Fitting a helical minibinder to a hydrogenase maturation protease

How does a small protein cover a surface that is both greasy and charged? The site on this target, a hydrogenase maturation protease from unclassified Chloroflexota, mixes leucines and tryptophans with aspartates and an arginine. Hydrophobic groups benefit from being buried, while charges give up their water only at a cost.

The target sequence: MGKFVVGIGNVLLRDEGIGCHVVHALEESALADVEIIDGGTCPDVLQLLGDADKLVIVDAVEGGGMPGQIYRFRPEDITLERKLVLSLHDTSLTDSLRLMQLWHNVGETVIIGVEPRELSWGLELSPELQERMPQIIHAILEELNNTNPKGEMKC

The starting binder, 67 residues forming two helices: MRERLKRMIRRLDRDLERLERLMDFVRRRGEDSGEYARELADRILRRAEAEYAALRALRDRIEAALQ

A model of the two together, with the target as the first chain:
């Protein structure tokens, strides 16, 4: 089993593409033992991954914060905190994550959401989100390196 | 500009191909699944089919604009 980073979004709608832009930047880093996937506009592509030790999903999330705000949460937080987090893909992501739990063995899933500013037609991120790219990438790397509860221990 | 539209088409083609693979996988795996998983799979298939149709229509419109 391995580690995955999946970017979700629509790169034709500026900041809605933040997940895709982030994973393209990560691909340039050539991370070992991490599969980086541009998932496009459909979070249901998660079903194509198979089993995973760690899954990091990056997506635009309208959470009521300032543009560029970074949210970190788990799938169960979506179910419990539905009214606090407004997601552009809320229903679709929920279905996909539930089916992942039924069809695959997934150790840990973390969603990194980024508050958008510009959702009009265009290929470019807003300046606000472009400026936040290093912090978004840092958050992803922290999750990839940091949260291995007991991978080395089998009793 | 023309190069920007060509980049959009290439991205749309990649997304369309992935949706095809998704629909094939979900259809196959859903046939062997219990009732709840089949229900989720059916919702995913309906969304993927709608998305595919929308992206294909957009792709065709952009291609027509290039000609």
């Amino acid at each position: 089993m391995g580690k995955f980073v999946v970017g979700i979004g629509n790169v034709l709608l500026r900041d809605e593409g933040i997940g895709c832009h982030v994973v393209h930047a990560l691909e340039e880093s050539a991370l070992a033992d991490v599969e980086i996937i541009d998932g496009g506009t459909c979070p249901d592509v998660l079903q194509l991954l198979g089993d995973a030790d760690k899954l990091v999903i990056v997506d635009a999330v309208e959470g009521g914060g300032m543009p560029g705000q970074i949210y970190r949460f788990r799938p169960e937080d979506i179910t419990l905190e539905r009214k606090l987090v407004l997601s552009l893909h809320d229903t679709s992501l929920t279905d996909s994550l539930r089916l992942m739990q039924l069809w695959h063995n997934v150790g840990e899933t973390v969603i990194i959401g980024v508050e958008p500013r510009e959702l009009s037609w265009g290929l470019e991120l807003s300046p606000e989100l472009q400026e936040r790219m290093p912090q978004i990438i840092h958050a992803i790397l922290e999750e990839l390196n940091n949260t291995n509860p007991k991978g080395e221990m089998k009793c | 500009m023309r190069e920007r539209l060509k980049r959009m088409i290439r991205r749309l083609d990649r997304d369309l191909e992935r949706l095809e693979r998704l629909m094939d996988f979900v259809r196959r795996r859903g046939e062997d699944s219990g009732e709840y998983a089949r229900e989720l799979a059916d919702r995913i298939l309906r969304r993927a089919e709608a998305e595919y149709a929308a992206l294909r229509a957009l792709r065709d419109r952009i291609e027509a604009a290039l000609q």

Every structure here is predicted, and every binding outcome is computed rather than measured. Each candidate makes two swaps in the parent, the best binder so far, and replaces it only by ranking higher. Residues belong to the binder unless marked as the target's.

Candidate 1. Introducing p.Arg21Gln + p.Phe25Leu into the binder leaves its predicted affinity about the same. On the first helix, Phe25 lies against the target's Gln47, Leu48, Trp103 and His104, and the smaller leucine keeps only the glutamine contact. Gln21, however, settles against target Leu48, which the arginine only grazed. That gain may offset the losses. The starting design remains the parent.

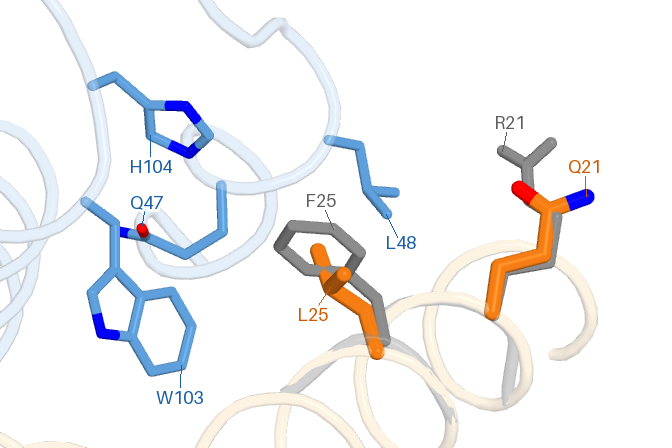
The swaps p.Arg21Gln + p.Phe25Leu beside target Gln47, Leu48, Trp103 and His104, with old side chains gray, new ones orange and target residues blue. Only one of the repeated predictions is pictured each time, with dashes for its possible hydrogen bonds; only those that persist from model to model count as bonds in the text.

Candidate 2. With p.Phe25Tyr + p.Leu58Val, the binder likely ranks above the parent. Tyrosine keeps a ring against target Gln47 and Trp103 and adds a hydrogen bond to target His104. Position 58, on the second helix, has no consistent target contact before or after. The tyrosine offers the more visible explanation, but the swaps are not tested separately. Both carry forward.

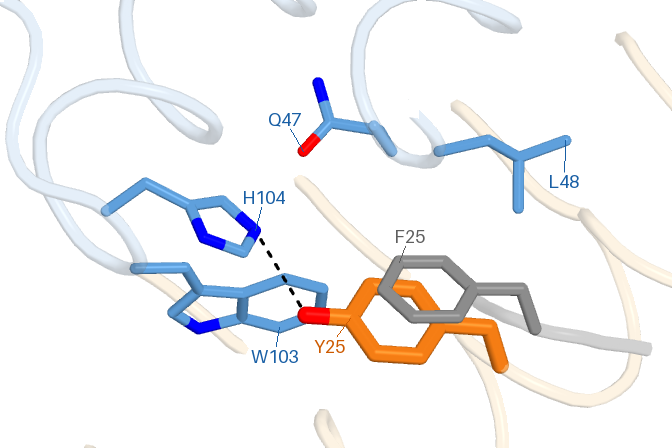
The swap p.Phe25Tyr among target Gln47, Leu48, Trp103 and His104.

Candidate 3. The p.Tyr25Gln + p.Arg43Leu variant is expected to bind more weakly than the parent. Gln25 hydrogen-bonds to the backbone of target Gln47 but gives up the ring's contact with target Trp103. On the second helix, leucine removes a like charge near target Arg98, yet also sacrifices the salt bridge to target Asp95. Either loss could matter, and the parent stays.

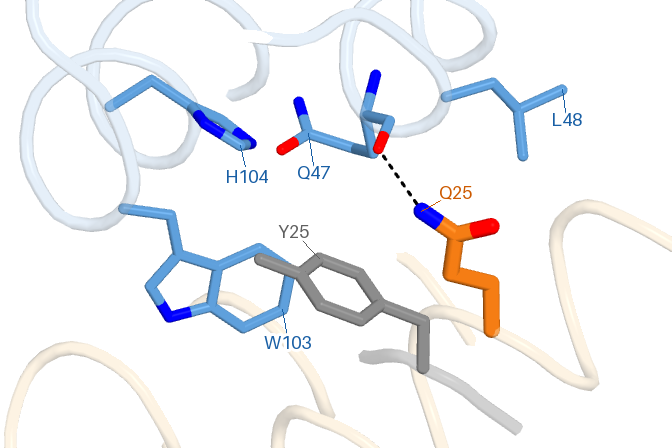
The swap p.Tyr25Gln with target Gln47, Leu48, Trp103 and His104.

Candidate 4. Computed scoring of p.Arg11Tyr + p.Val26Asp places it below the parent. Position 11 trades a salt bridge with target Asp38 for packing against target Val11 and Leu123. Farther along the first helix, Val26 rests on target Gln47 and Trp103, whereas aspartate loses both contacts and brings a negative charge near target Asp44. Poorer electrostatics plausibly outweigh the new packing. Neither swap is kept.

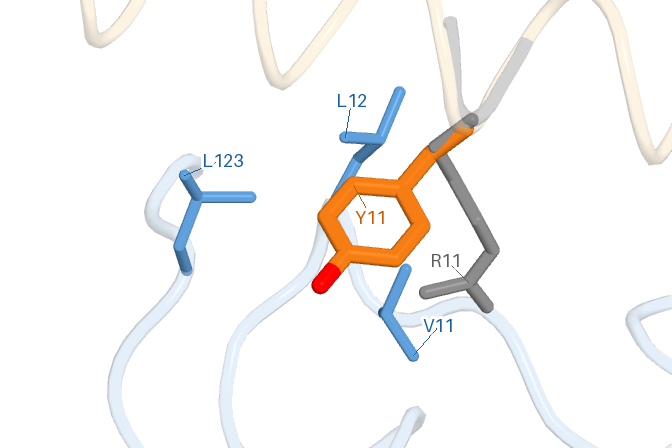
The swap p.Arg11Tyr near target Val11, Leu12 and Leu123, with the old binder overlaid on the new pose.

Candidate 5. The predicted verdict on p.Leu22Phe + p.Arg47Trp is greatly reduced binding. In the parent, Leu22 on the first helix touches target Asp44, Gln47 and Leu48, while Arg47 on the second forms salt bridges with target Asp44 and Asp95. The variant cannot be placed reliably, so its contacts are unknown. Added bulk and lost charge pairing are both suspects, and the pair is dropped.

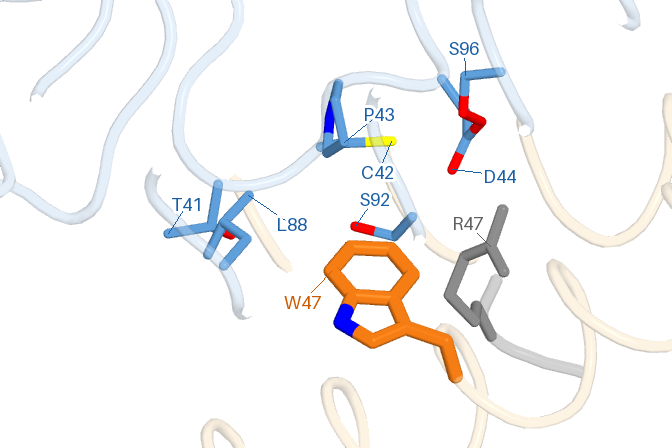
The swap p.Arg47Trp with target residues including Thr41, Cys42, Asp44 and Ser92.

Candidate 6. Introducing p.Tyr25Asn + p.Glu51Asp sharply lowers the predicted affinity. Asn25 only brushes target Gln47 and Leu48, losing the tyrosine's hold on target Trp103 and His104. On the second helix, Asp51 keeps the glutamate's charge but not its hydrogen bond to target Thr41. Both replacements seem too short to reach the old partners, and the parent stands.

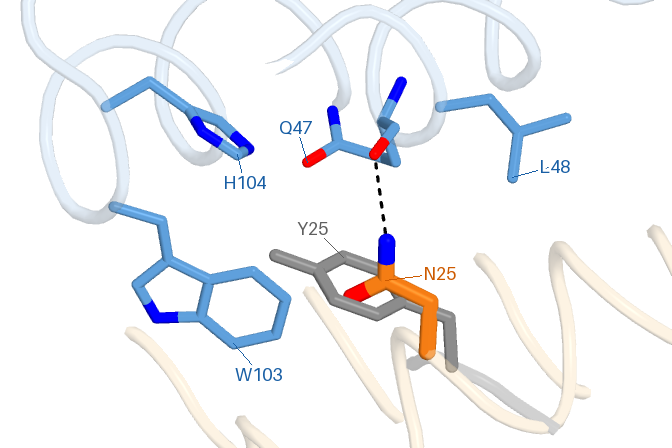
The swap p.Tyr25Asn alongside target Gln47, Leu48, Trp103 and His104.

Candidate 7. With p.Arg14Tyr + p.Ile44Ala, the binder is predicted to rank above the parent. Arg14, on the first helix, has no lasting partner, but tyrosine hydrogen-bonds to the backbone of target Asp38. On the second helix, Ala44 still touches target Asp44 while giving up target Gln47 and Leu99. Elsewhere, Arg4 gains a salt bridge with target Glu124, Arg7 meets target Leu123, and Tyr25 loses its bond to target His104. These scattered changes suggest that the binder settles a little differently. Both swaps join the parent.

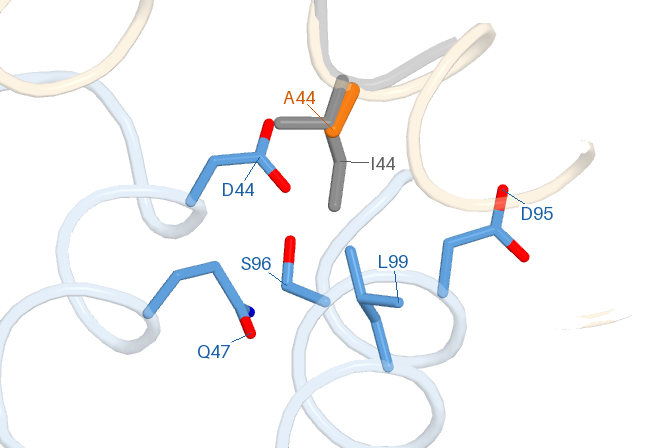
The swap p.Ile44Ala facing target Asp44, Gln47, Asp95, Ser96 and Leu99.

Candidate 8. The p.Ala48Phe + p.Glu51Gln variant is expected to bind far more weakly than the parent. Before the swaps, Ala48 just grazes target Cys42, and Glu51, a helical turn away, hydrogen-bonds to target Thr41. Afterward, no dependable pose emerges. The ring may crowd this spot, or the lost charge may matter, but there are no contacts to settle the question. The parent is retained.

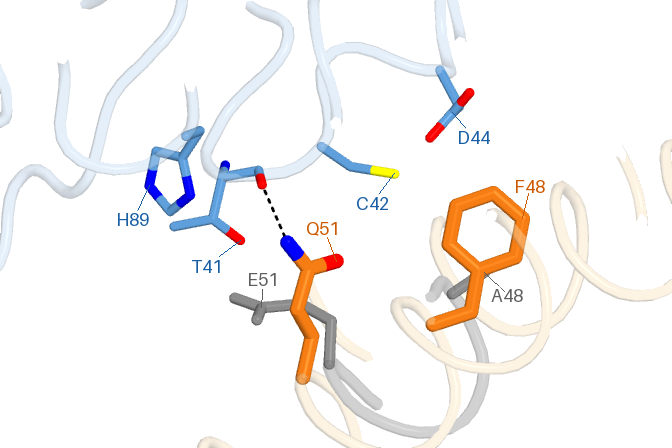
The swaps p.Ala48Phe + p.Glu51Gln near target Thr41, Cys42, Asp44 and His89.

Candidate 9. Computed scoring puts p.Arg29Phe + p.Ala41Trp far below the parent. Arg29, late in the first helix, lies against target Trp103 and hydrogen-bonds to its backbone, and phenylalanine does neither. On the second helix, Trp41 keeps alanine's contact with that tryptophan and adds target Gln47 and Leu99, but Tyr25 and Val26 both lose touch with target Trp103. The large ring may win its contacts at its neighbors' expense. Both swaps are discarded.

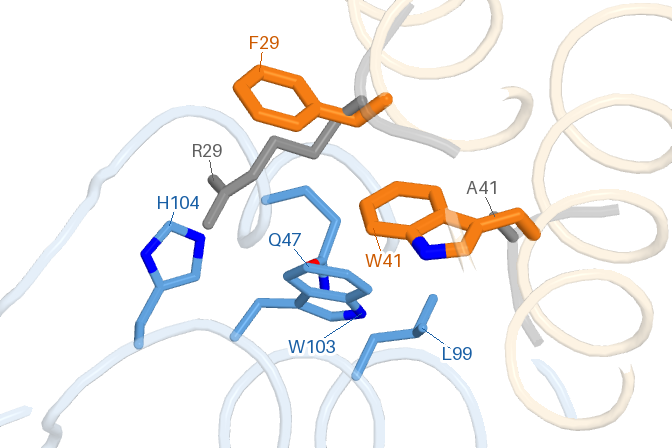
The swaps p.Arg29Phe + p.Ala41Trp around target Gln47, Leu99, Trp103 and His104.

Candidate 10. The modeled verdict on p.Arg7Met + p.Arg47Glu is much weaker binding. Met7, early in the first helix, scarcely reaches target Leu123, where the arginine rested. Glu47 contacts target Thr91 and Ser92, but forfeits the salt bridges to target Asp44 and Asp95 and sits close to the latter. Turning attraction into repulsion is a likely cause. The parent is unchanged.

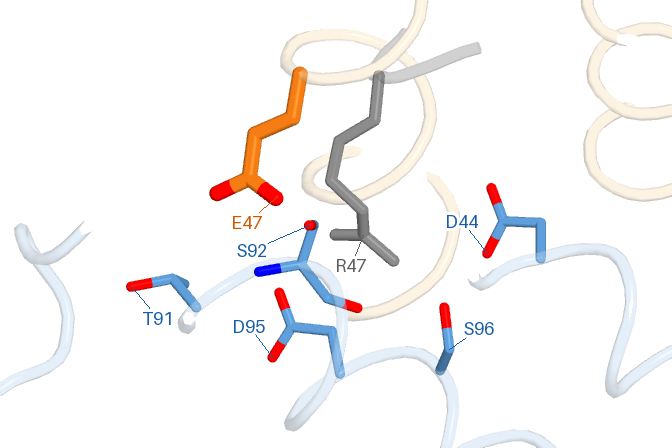
The swap p.Arg47Glu with target Asp44, Thr91, Ser92, Asp95 and Ser96.

Candidate 11. Introducing p.Met8Tyr + p.Arg29Phe greatly lowers the predicted affinity. Flexible Met8 nestles against target Leu12 and Leu123, while the stiffer tyrosine finds no stable contact. Phe29 does touch target Trp103 this time, but its side chain cannot supply arginine's hydrogen bond. The first helix thus appears to loosen at both ends, and neither swap survives.

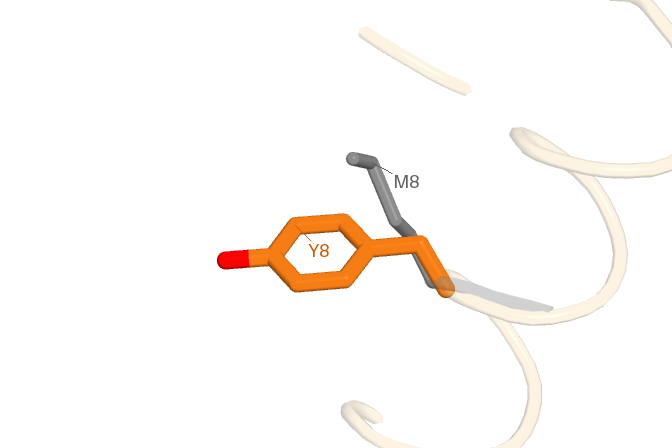
The swap p.Met8Tyr, with the old binder overlaid on the new pose and no target residue near enough to draw.

Candidate 12. With p.Arg47Leu + p.Ala48Lys, the binder likely ranks far below the parent. Leucine cannot pair with target Asp44 and Asp95, and lysine puts a long, charged chain where alanine skims target Cys42. The pose is too uncertain to interpret, but a positive charge one position along apparently does not substitute for Arg47. The parent stays.

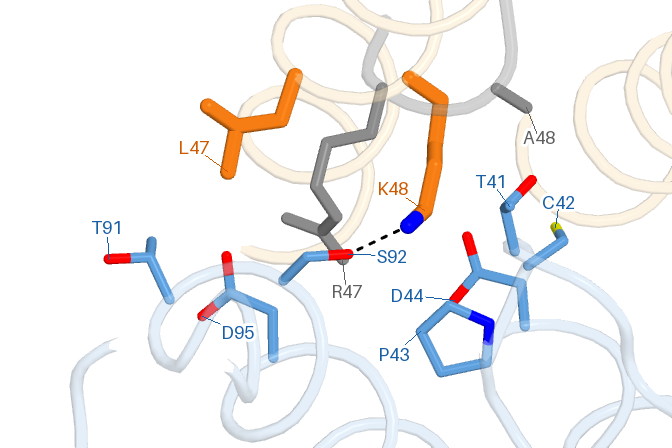
The swaps p.Arg47Leu + p.Ala48Lys with target residues including Cys42, Asp44, Ser92 and Asp95.

Candidate 13. The p.Ala44Lys + p.Arg47Gln variant is predicted to bind much more weakly than the parent. Where alanine simply touches target Asp44, lysine forms a salt bridge, adding hydrogen bonds to target Ser92 and Ser96. The binder's new Gln47 replaces arginine's salt bridges with a hydrogen bond to target Asp95. These reasonable-looking contacts do not explain so large a drop, though burying lysine may be costly. Neither swap is kept.

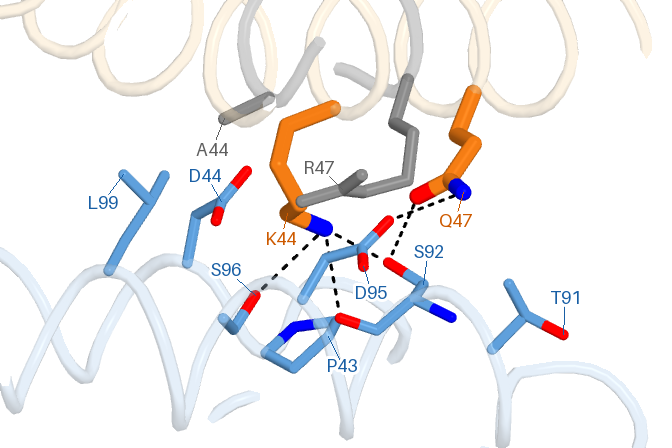
The swaps p.Ala44Lys + p.Arg47Gln among target residues including Asp44, Ser92, Asp95 and Ser96.

Candidate 14. Computed scoring of p.Leu40Asp + p.Arg47Glu places it below the parent. On the second helix, Asp40 turns leucine's packing against target Arg98 into a salt bridge. Glu47 faces the like charges of target Asp44 and Asp95, while Arg43 switches its salt bridge from the second of these to the first. The new pairings may soften the charge reversal without repaying it, and the parent stands.

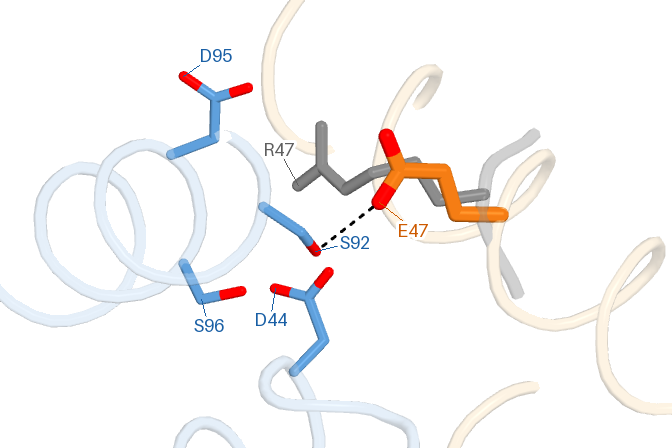
The swap p.Arg47Glu beside target Asp44, Ser92, Asp95 and Ser96.

Candidate 15. The predicted verdict on p.Arg7Met + p.Tyr14Phe is essentially unchanged binding. Met7 here preserves the contact with target Leu123, while Phe14, lacking a hydroxyl, loses the hydrogen bond to the backbone of target Asp38. That bond therefore seems dispensable. The tolerance of Met7 also points to p.Arg47Glu as the main problem in candidate 10. With no gain, the parent remains.

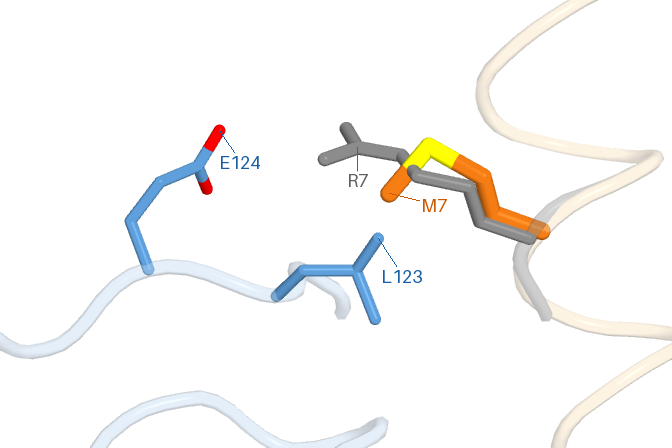
The swap p.Arg7Met next to target Leu123 and Glu124.

Candidate 16. Introducing p.Arg18Leu + p.Tyr36Glu raises the predicted affinity. In the middle of the first helix, Leu18 gives up arginine's hydrogen bond to the backbone of target Asp38, keeps target Val45 and adds target Gly39. Early in the second helix, Glu36 still touches target Leu102 and forms a salt bridge with target Arg98, which tyrosine only leaned on. Each side chain plausibly suits its surroundings better, though their contributions cannot be separated. Both are kept.

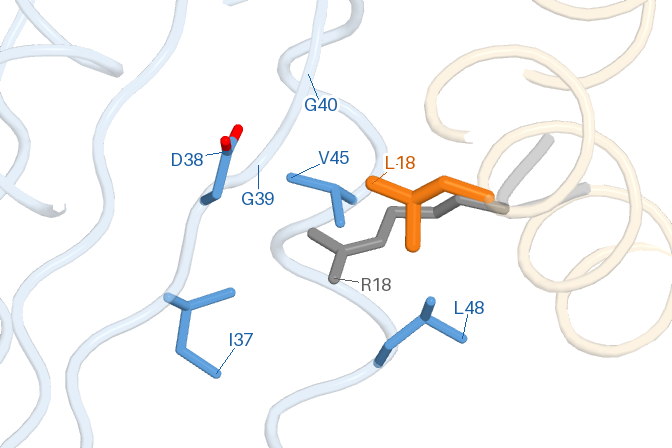
The swap p.Arg18Leu with target residues including Asp38, Gly39, Val45 and Leu48.

Candidate 16 is the best design overall, carrying p.Arg14Tyr + p.Arg18Leu + p.Phe25Tyr + p.Tyr36Glu + p.Ile44Ala + p.Leu58Val. It is predicted to bind far better than the starting design, and its interface is modeled with confidence.

Its sequence: MRERLKRMIRRLDYDLELLERLMDYVRRRGEDSGEEARELADRALRRAEAEYAALRAVRDRIEAALQ

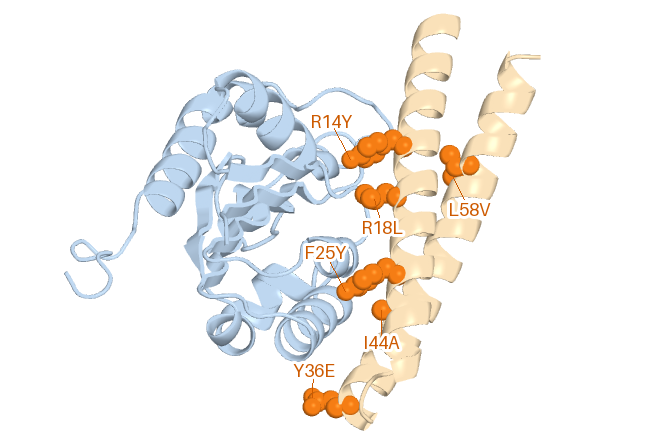
The whole final complex, with the target pale blue, the binder pale orange and side chains that differ from the start as orange spheres.

So what does this target want? The predictions favor complementary charges along the second helix: Arg47 paired with target Asp44 and Asp95, Arg43 with target Asp95, and Glu36 with target Arg98. Every candidate that replaces Arg47 falls behind, although each also carries another swap. The favored design also keeps Glu51 reaching target Thr41, and Arg11 paired with target Asp38.

Around those charges, the predictions favor medium-sized hydrophobic side chains: Met8 against target Leu12 and Leu123, Leu18 and Leu22 over target Val45, and Leu40 against target Leu99. Target Trp103 is surrounded by Tyr25, Val26, Ala41 and the hydrogen-bonding Arg29. Position 25 appears to suit a ring and tolerate leucine, while positions 41, 44 and 48 do well as alanine.

With the caution that all swaps come in pairs, the predictions argue against acids at binder positions 26 and 47, small amides at 25, lysine at 44 or 48, and bulky aromatic rings at 8, 22, 29, 41 or 48.